# Side-chain replacements in a minibinder against a Paracoccaceae VOC family protein

Target, a VOC family protein from a Paracoccaceae bacterium: MTENFKPQPGQICWNELNASDLEAAKKFYSEVMGWTSQDMPDYQYTLFLNDGVPVAGYMDIAFIADGDQIPPNWFVYLTVANMDEALAKVNSNGGAVMKEPFHVDNMGTIAIVVDAAKAVVGLVEPD

Starting binder, 63 residues: MSVEEALEETREHNKDPPGIQKAADALEEHLDTGTTEGMSEEDKEGIIIITFMVTQRIIVDSQ

Co-folded model of the target and the binder:
């Protein structure tokens, strides 16, 4: 899952579907979006591709929660230019930091926040 | 929940796939040393993928 794409601040840099029926999802997005898929079974992860370009991931809820603890959902990571400045704005604009920043080489600095509309979203400052 | 705690939960919920355990080992080493220098490309890829799992685990724990 190495990305050659360099997202700009304000863009989505990744998104993934968390769900419980991979084959249904594959069929749906193949018909609706024309996507293909590439399984990565060693990681329990699947890529969705548009014209051979990765556009989303798929993760089975069973690997991240016990049973049916969360509904199926799309989760996004948004790109910020500077994490400290972004989190200050999160706090001053009705949001909250759920997980303080941590760094992962080759991905960047990641935080998890709740926005003013109460949605959970990831923030990434790329390396 | 700390990243380290979420990583341990990820290991416990995914005991059978050897790739997940290998990726978790690589992420744990990265968290300890602060770098991925010297790791294989496979381990660097695994770190990115397992980070997605860890992130979702943190979110679930917060709800």
């Amino acid at each position: 899952m190495t990305e050659n794409f360099k997202p700009q601040p304000g863009q989505i840099c990744w998104n993934e579907l968390n769900a419980s029926d991979l084959e249904a999802a594959k069929k749906f997005y193949s018909e609706v979006m024309g996507w293909t898929s590439q399984d990565m079974p060693d990681y329990q992860y699947t890529l969705f591709l548009n014209d051979g370009v990765p556009v989303a991931g798929y993760m089975d809820i069973a690997f991240i929660a016990d049973g049916d603890q969360i509904p199926p959902n799309w989760f996004v990571y948004l790109t910020v230019a500077n994490m400290d400045e972004a989190l200050a704005k999160v706090n001053s604009n009705g949001g909250a930091v759920m997980k303080e920043p941590f760094h992962v080489d080759n991905m960047g600095t990641i935080a998890i926040v709740v926005d003013a509309a109460k949605a959970v979203v990831g923030l990434v400052e790329p390396d | 929940m700390s990243v380290e705690e979420a990583l341990e939960e990820t290991r416990e919920h995914n005991k059978d796939p050897p790739g997940i355990q290998k990726a978790a080992d690589a992420l744990e080493e990265h968290l300890d040393t602060g770098t991925t220098e010297g790791m294989s490309e496979e381990d660097k890829e695994g770190i990115i993928i397992i980070t997605f799992m860890v992130t979702q685990r943190i979110i679930v724990d917060s709800q």

The site is largely a face of target strands, bearing aromatic residues such as Tyr45, Phe75, Tyr77 and Phe102 and aliphatic ones such as Met59, Met107 and Ile112. The binder lays its third helix along this face, while its other helices and loops reach the target's Asp42–Gln44, Phe63–Asp66 and Phe102–Asn106 stretches.

All structures and binding outcomes here are computed, not measured. Each trial alters the best design so far, called the parent, and every replacement is in the binder.

## Trial 1: Asn14→Phe

Asn14, in a binder loop, rests against target Phe63 and hydrogen-bonds to its backbone. Once Asn14→Phe is introduced, the predicted interaction weakens sharply. The variant has no reliable placement on the target. A phenyl ring cannot make the amide's hydrogen bond, and its bulk may also be a problem.

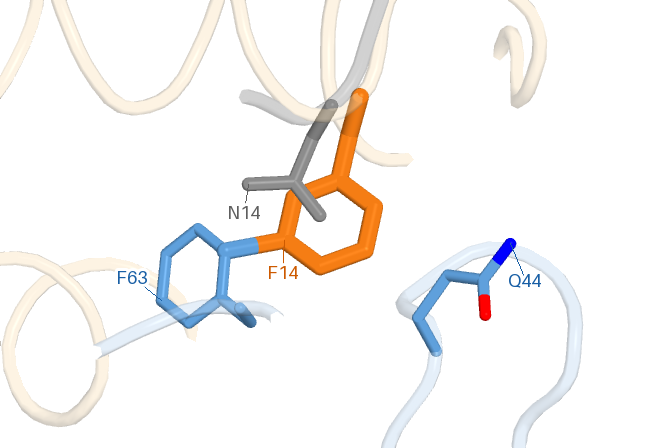
Asn14→Phe beside target Gln44 and Phe63, with the old side chain gray, the new one orange and target residues blue. Dashes in these pictures mark polar contacts in a single prediction; a bond that most other predictions lack is treated as absent in the text.

## Trial 2: Glu45→Val

Glu45, in the third helix, lies against target Met40. Glu45→Val is likely to be neutral for binding, and the parent stays. Valine only grazes Met40, while binder Ile48 gains contact with target Met107. The acid at this position appears dispensable.

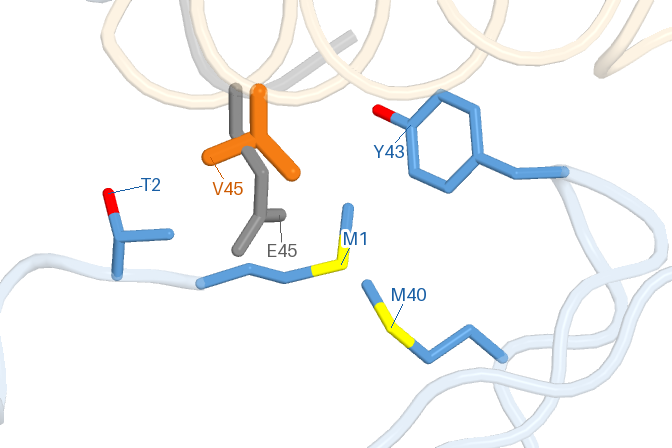
Glu45→Val with target Met1, Thr2, Met40 and Tyr43.

## Trial 3: Asn14→Gln + Ala23→Arg

Asn14 bonds to the backbone of target Phe63, and Ala23, in the second helix, touches target Tyr43. This variant is predicted to bind far worse, with no dependable arrangement of the complex. Glutamine may hold its amide too far out, or arginine may crowd Tyr43; the pair does not separate these possibilities.

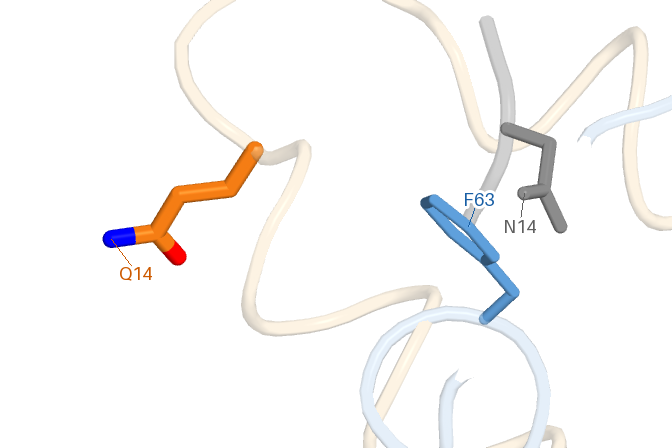
Asn14→Gln near target Phe63, laid onto the parent's pose.

## Trial 4: Met1→Glu + Ile48→Phe

The binder's terminal Met1 brushes target Lys99, and Ile48, in the third helix, sits just within reach of target Asn106 and Met107. The double mutant should bind much less avidly than the parent. Its position on the target is uncertain. Such light original contacts do not explain the loss, though a ring at 48 may lack room.

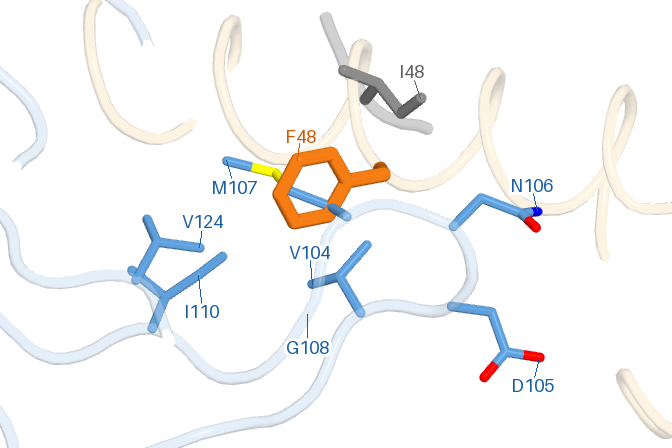
Ile48→Phe near target Val104, Asp105, Asn106 and Met107, laid onto the parent's pose.

## Trial 5: Thr55→Ser

Thr55, in the third helix, nestles among target Phe75, Tyr77 and Ile112. Under Thr55→Ser, the interface is expected to become far weaker. No trustworthy complex emerges. Serine keeps the hydroxyl but lacks the methyl group, suggesting that this hydrophobic patch depends on the nonpolar part of threonine.

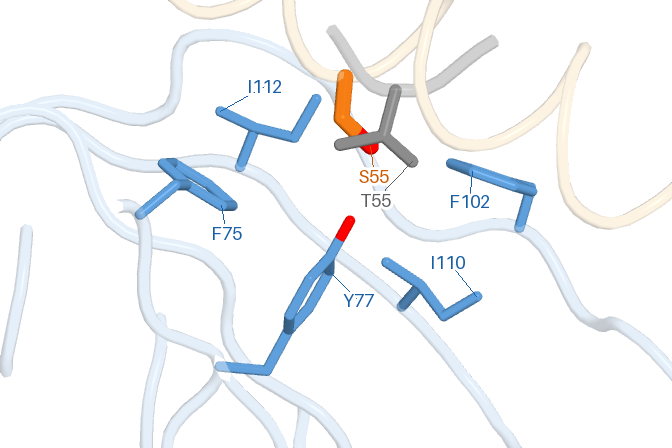
Thr55→Ser among target Phe75, Tyr77, Phe102, Ile110 and Ile112, laid onto the parent's pose.

## Trial 6: Glu45→Ala + Ile49→Pro

Glu45 touches target Met40, and Ile49, a helical turn further on, contacts target Met1, Met40, Tyr43 and Tyr45. Once both replacements are introduced, predicted binding falls steeply, and the binder cannot be placed with confidence. Proline is the likelier cause: it lacks the backbone NH that a helix needs, and position 45 has already tolerated valine.

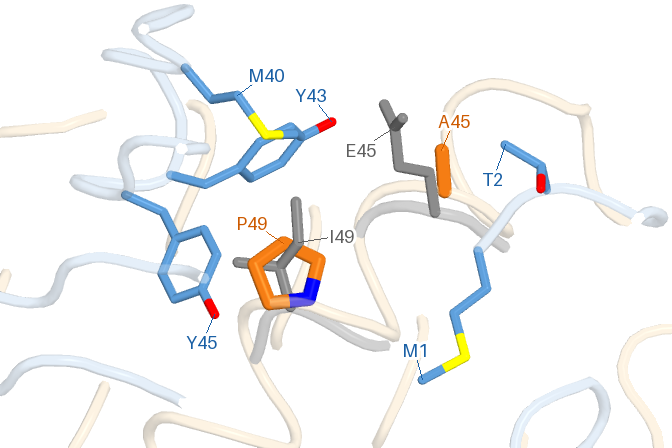
Glu45→Ala + Ile49→Pro with target Met1, Met40, Tyr43 and Tyr45.

## Trial 7: Ile49→Ser

Ile49 sits in the cluster of target Met1, Met40, Tyr43 and Tyr45. Ile49→Ser is likely to be detrimental to binding, so the parent stays. Serine reaches only Tyr43. Binder Ile20 and Ala23 also lose that tyrosine, and Ile20 loses its backbone hydrogen bond to target Asp42. A sizeable hydrophobic side chain at 49 seems to hold this corner together.

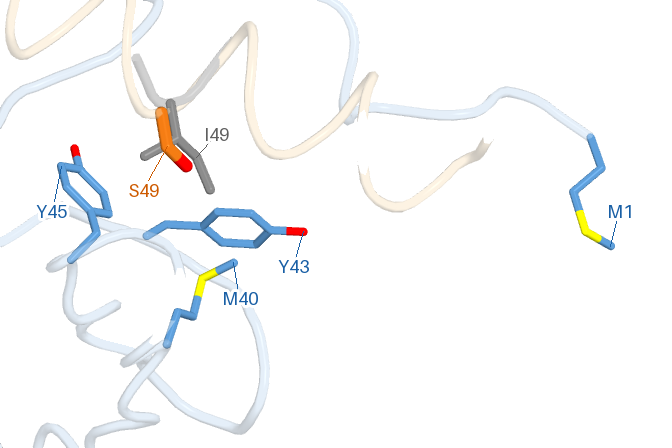
Ile49→Ser with target Met1, Met40, Tyr43 and Tyr45.

## Trial 8: Glu45→Tyr

Glu45 leans on target Met40. The Glu45→Tyr variant is modelled to bind about as well as the parent and is not kept. The ring maintains the Met40 contact, and binder Ile48 settles against target Asn106 and Met107. Position 45 seems to have room for bulk without rewarding it.

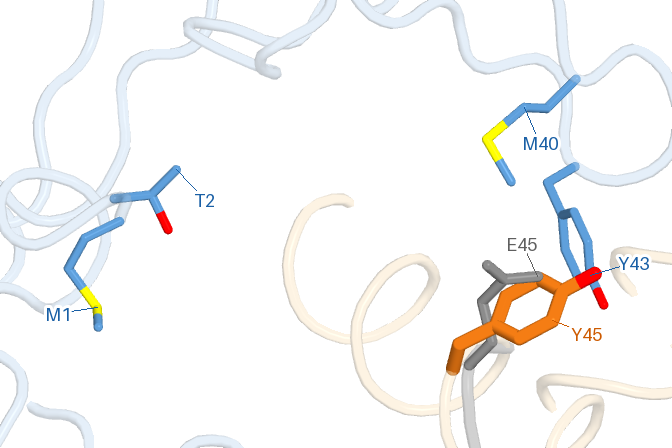
Glu45→Tyr with target Met1, Thr2, Met40 and Tyr43.

## Trial 9: Met53→Lys + Thr55→Ile

In the third helix, Met53 contacts target Met59 and Phe63, and Thr55 contacts target Phe75, Tyr77 and Ile112. The double mutant should bind more avidly, and it becomes the parent.

Lys53 gives up Phe63 but stays against Met59 and hydrogen-bonds to the backbone of target Tyr43 and Gln44. Ile55 keeps threonine's partners and adds target Phe102 and Ile110. Elsewhere, binder Met1 gains a backbone hydrogen bond to target Lys99, while binder Thr36 loses its bond to target Asn106. An amine suits backbone carbonyls, and fuller nonpolar filling at 55 fits the serine result, but neither replacement is tested alone.

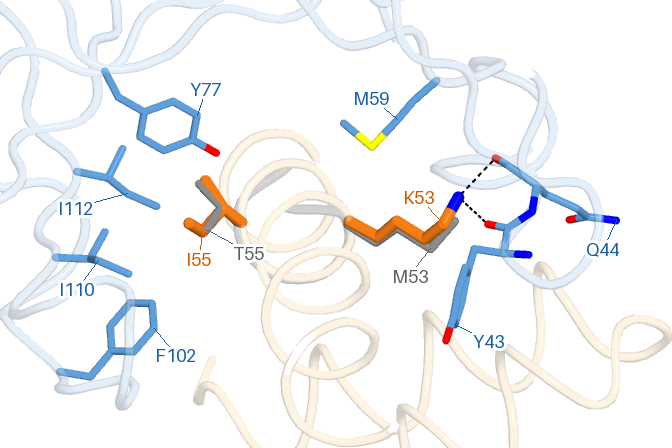
Met53→Lys + Thr55→Ile with target Tyr43, Gln44, Met59, Tyr77, Phe102, Ile110 and Ile112.

## Trial 10: His30→Glu + Ser62→Tyr

His30, in the second helix, lies against target Val104 and Asp105 and hydrogen-bonds to the backbone of target His103 and Asp105. Ser62, near the binder's end, touches target Met98. Under this pair, the predicted interface becomes much weaker, with no credible docking position. Glutamate may lose those bonds and repel Asp105, or tyrosine may be too large for its space.

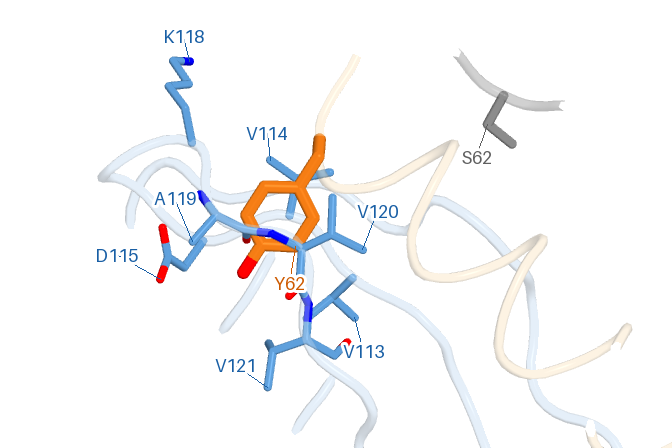
Ser62→Tyr near target Val113, Asp115, Lys118 and Val120, laid onto the parent's pose.

## Trial 11: Lys44→Gln

Binder Lys44, in the third helix, only skims target Asn106. Once Lys44→Gln is introduced, the predicted interaction is essentially unaltered, and the parent stays. Glutamine hydrogen-bonds to Asn106, and binder Ile59 regains contact with target Met98. A peripheral hydrogen bond may add little because water can satisfy the same groups.

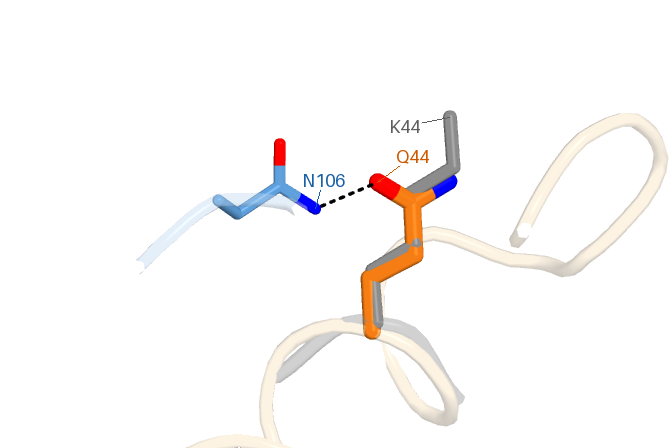
Lys44→Gln with target Asn106.

## Trial 12: Val3→Ile

Val3, in the first helix, rests on target Phe102. Val3→Ile is likely to be neutral for binding and is not carried forward. Isoleucine keeps Phe102 and reaches target Lys99, while binder Ile55 loses target Ile110. Valine apparently covers the ring well enough.

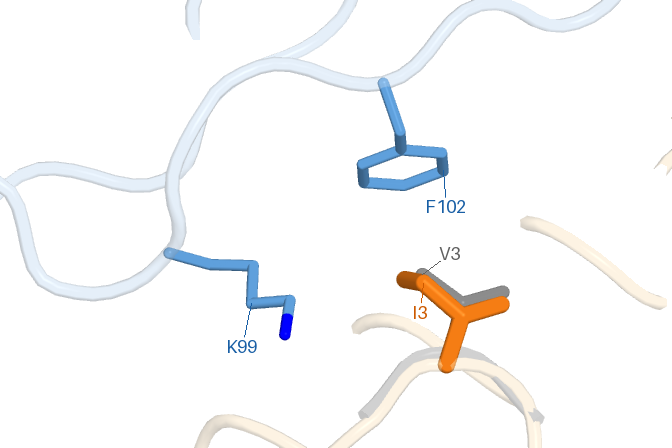
Val3→Ile with target Lys99 and Phe102.

## Trial 13: Val3→Ser

The parent's Val3 presents a branched, nonpolar surface to target Phe102. The Val3→Ser variant is predicted to bind far worse, and its placement is unreliable. Together with the isoleucine result, this suggests that position 3 needs hydrophobic bulk against the ring, which a small polar side chain cannot supply.

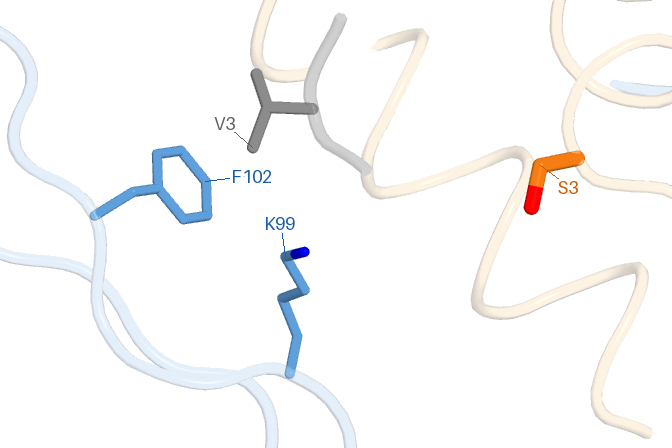
Val3→Ser near target Lys99 and Phe102, laid onto the parent's pose.

## Trial 14: Pro17→Glu

Pro17, in the loop before the second helix, touches target Gln44. The Pro17→Glu mutant should bind more avidly, and it becomes the parent. Glutamate retains that contact, adds a hydrogen bond to Gln44 and reaches target Phe63, which binder His13 lets go. Its length and polar tip probably account for the gain, which comes even though binder Glu42 now lies close to the like-charged target Asp42.

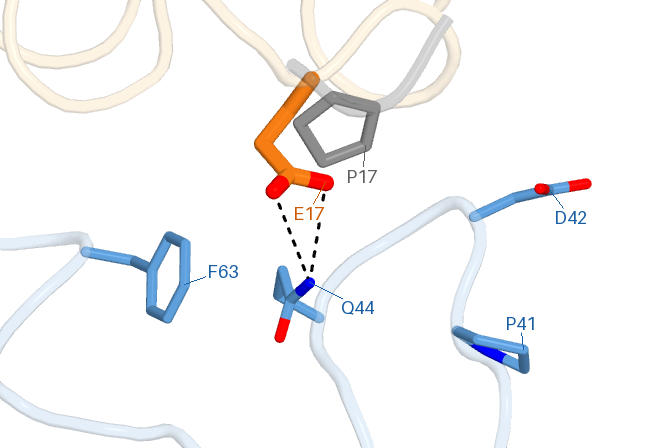
Pro17→Glu with target Pro41, Asp42, Gln44 and Phe63.

## Trial 15: Glu42→Phe + Ile58→Ser

In the third helix, Glu42 sits near target Asp42 and makes a backbone hydrogen bond to target Tyr43, while Ile58 contacts target Lys99 and Ile112. Under this pair, the interface is expected to become far weaker.

Phe42 removes the like-charge pairing, keeps the backbone bond and lies against Asp42 and Tyr43. Ser58 keeps Lys99 but loses Ile112, and binder Ile48 and Ile55 lose target Met107 and Phe75, respectively. Despite some new contacts elsewhere, thinner hydrophobic packing around 58 is a plausible cause, though neither replacement is isolated.

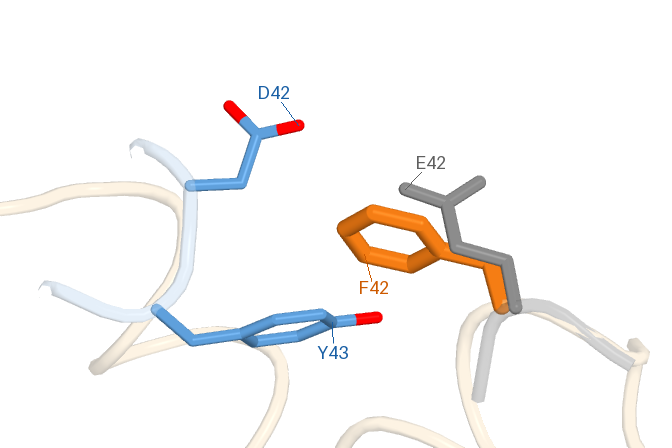
Glu42→Phe with target Asp42 and Tyr43.

## Trial 16: Glu45→Met

Glu45 now touches both Met40 and Tyr43 of the target. Once Glu45→Met is introduced, predicted binding stays about level, and the parent remains. Methionine contacts only Met40, and binder His13 loses its bond to the backbone of target Asp66. As with valine and tyrosine, a less polar side chain seems to offer no advantage here.

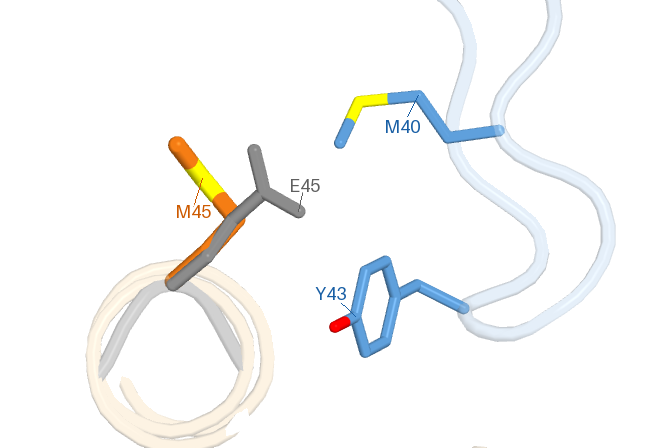
Glu45→Met with target Met40 and Tyr43.

## Trial 17: Val3→Leu + Phe52→Ile

Val3 covers target Phe102. Phe52, in the middle of the third helix, contacts target Trp14, Glu16, Tyr45, Met59, Tyr77 and Met107. The pair is likely to be detrimental to binding and is not kept.

Leu3 touches Lys99 and Phe102, as the neutral isoleucine did. Ile52 retains only Glu16 and Met59, losing Met107 and all its aromatic partners. Binder His13 and His30 also lose bonds to the target backbone. The missing ring is the more probable cause, since isoleucine is too short to span this pocket.

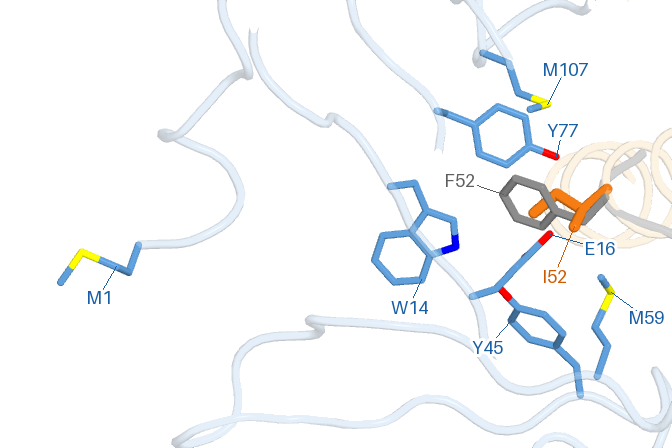
Phe52→Ile with target Trp14, Glu16, Tyr45, Met59, Tyr77 and Met107.

## Trial 18: Arg57→Lys

Arg57, in the third helix, hydrogen-bonds to the backbone of target Ile64. The Arg57→Lys variant is predicted to bind better and is kept. Lysine lies against target Ala65 and forms a salt bridge with target Asp66. Binder His13 trades its bonds to Asp66 for bonds to the backbone of target Ala62 and Ile64, while binder Ile55 loses target Phe75. As the charge is unchanged, the gain probably reflects a better fit of both side chains to this target loop.

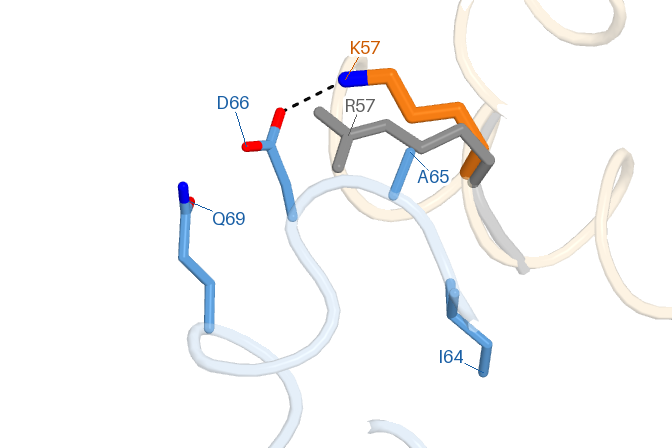
Arg57→Lys with target Ile64, Ala65, Asp66 and Gln69.

## The resulting design

The best design overall carries Pro17→Glu + Met53→Lys + Thr55→Ile + Arg57→Lys. It is predicted to bind far better than the starting binder, with a confidently modelled interface.

Final binder: MSVEEALEETREHNKDEPGIQKAADALEEHLDTGTTEGMSEEDKEGIIIITFKVIQKIIVDSQ

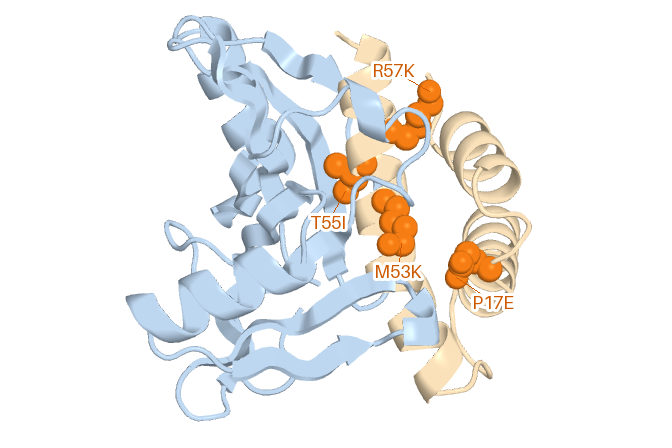
The whole final complex, with the target pale blue, the binder pale orange and the side chains that differ from the start as orange spheres.

## What this target wants from a binder

The predictions favor a hydrophobic face on the binder's third helix: Ile49 against target Met40, Tyr43 and Tyr45, an aromatic ring at 52 reaching target Trp14 and Tyr77, and isoleucines at 55 and 58 against target Ile112. The evidence for Phe52, Ile55 and Ile58 comes from paired replacements. Binder position 3 needs valine or a similar side chain over target Phe102.

Around that core, they favor polar groups with the right reach: Asn14 for the backbone of target Phe63, Glu17 for target Gln44, and Lys57 for target Asp66. Lys53 and His30, which both bond to the target backbone, also look worth keeping, though neither is tested alone. Binder position 45 accepts varied side chains without predicted gain, and 44 accepts glutamine.

The predictions argue against serine at binder positions 3, 49 and 55, and against phenylalanine at 14. Less certainly, they disfavor proline within the third helix, serine at 58, an acid at 30, and added bulk at 23, 48 or 62.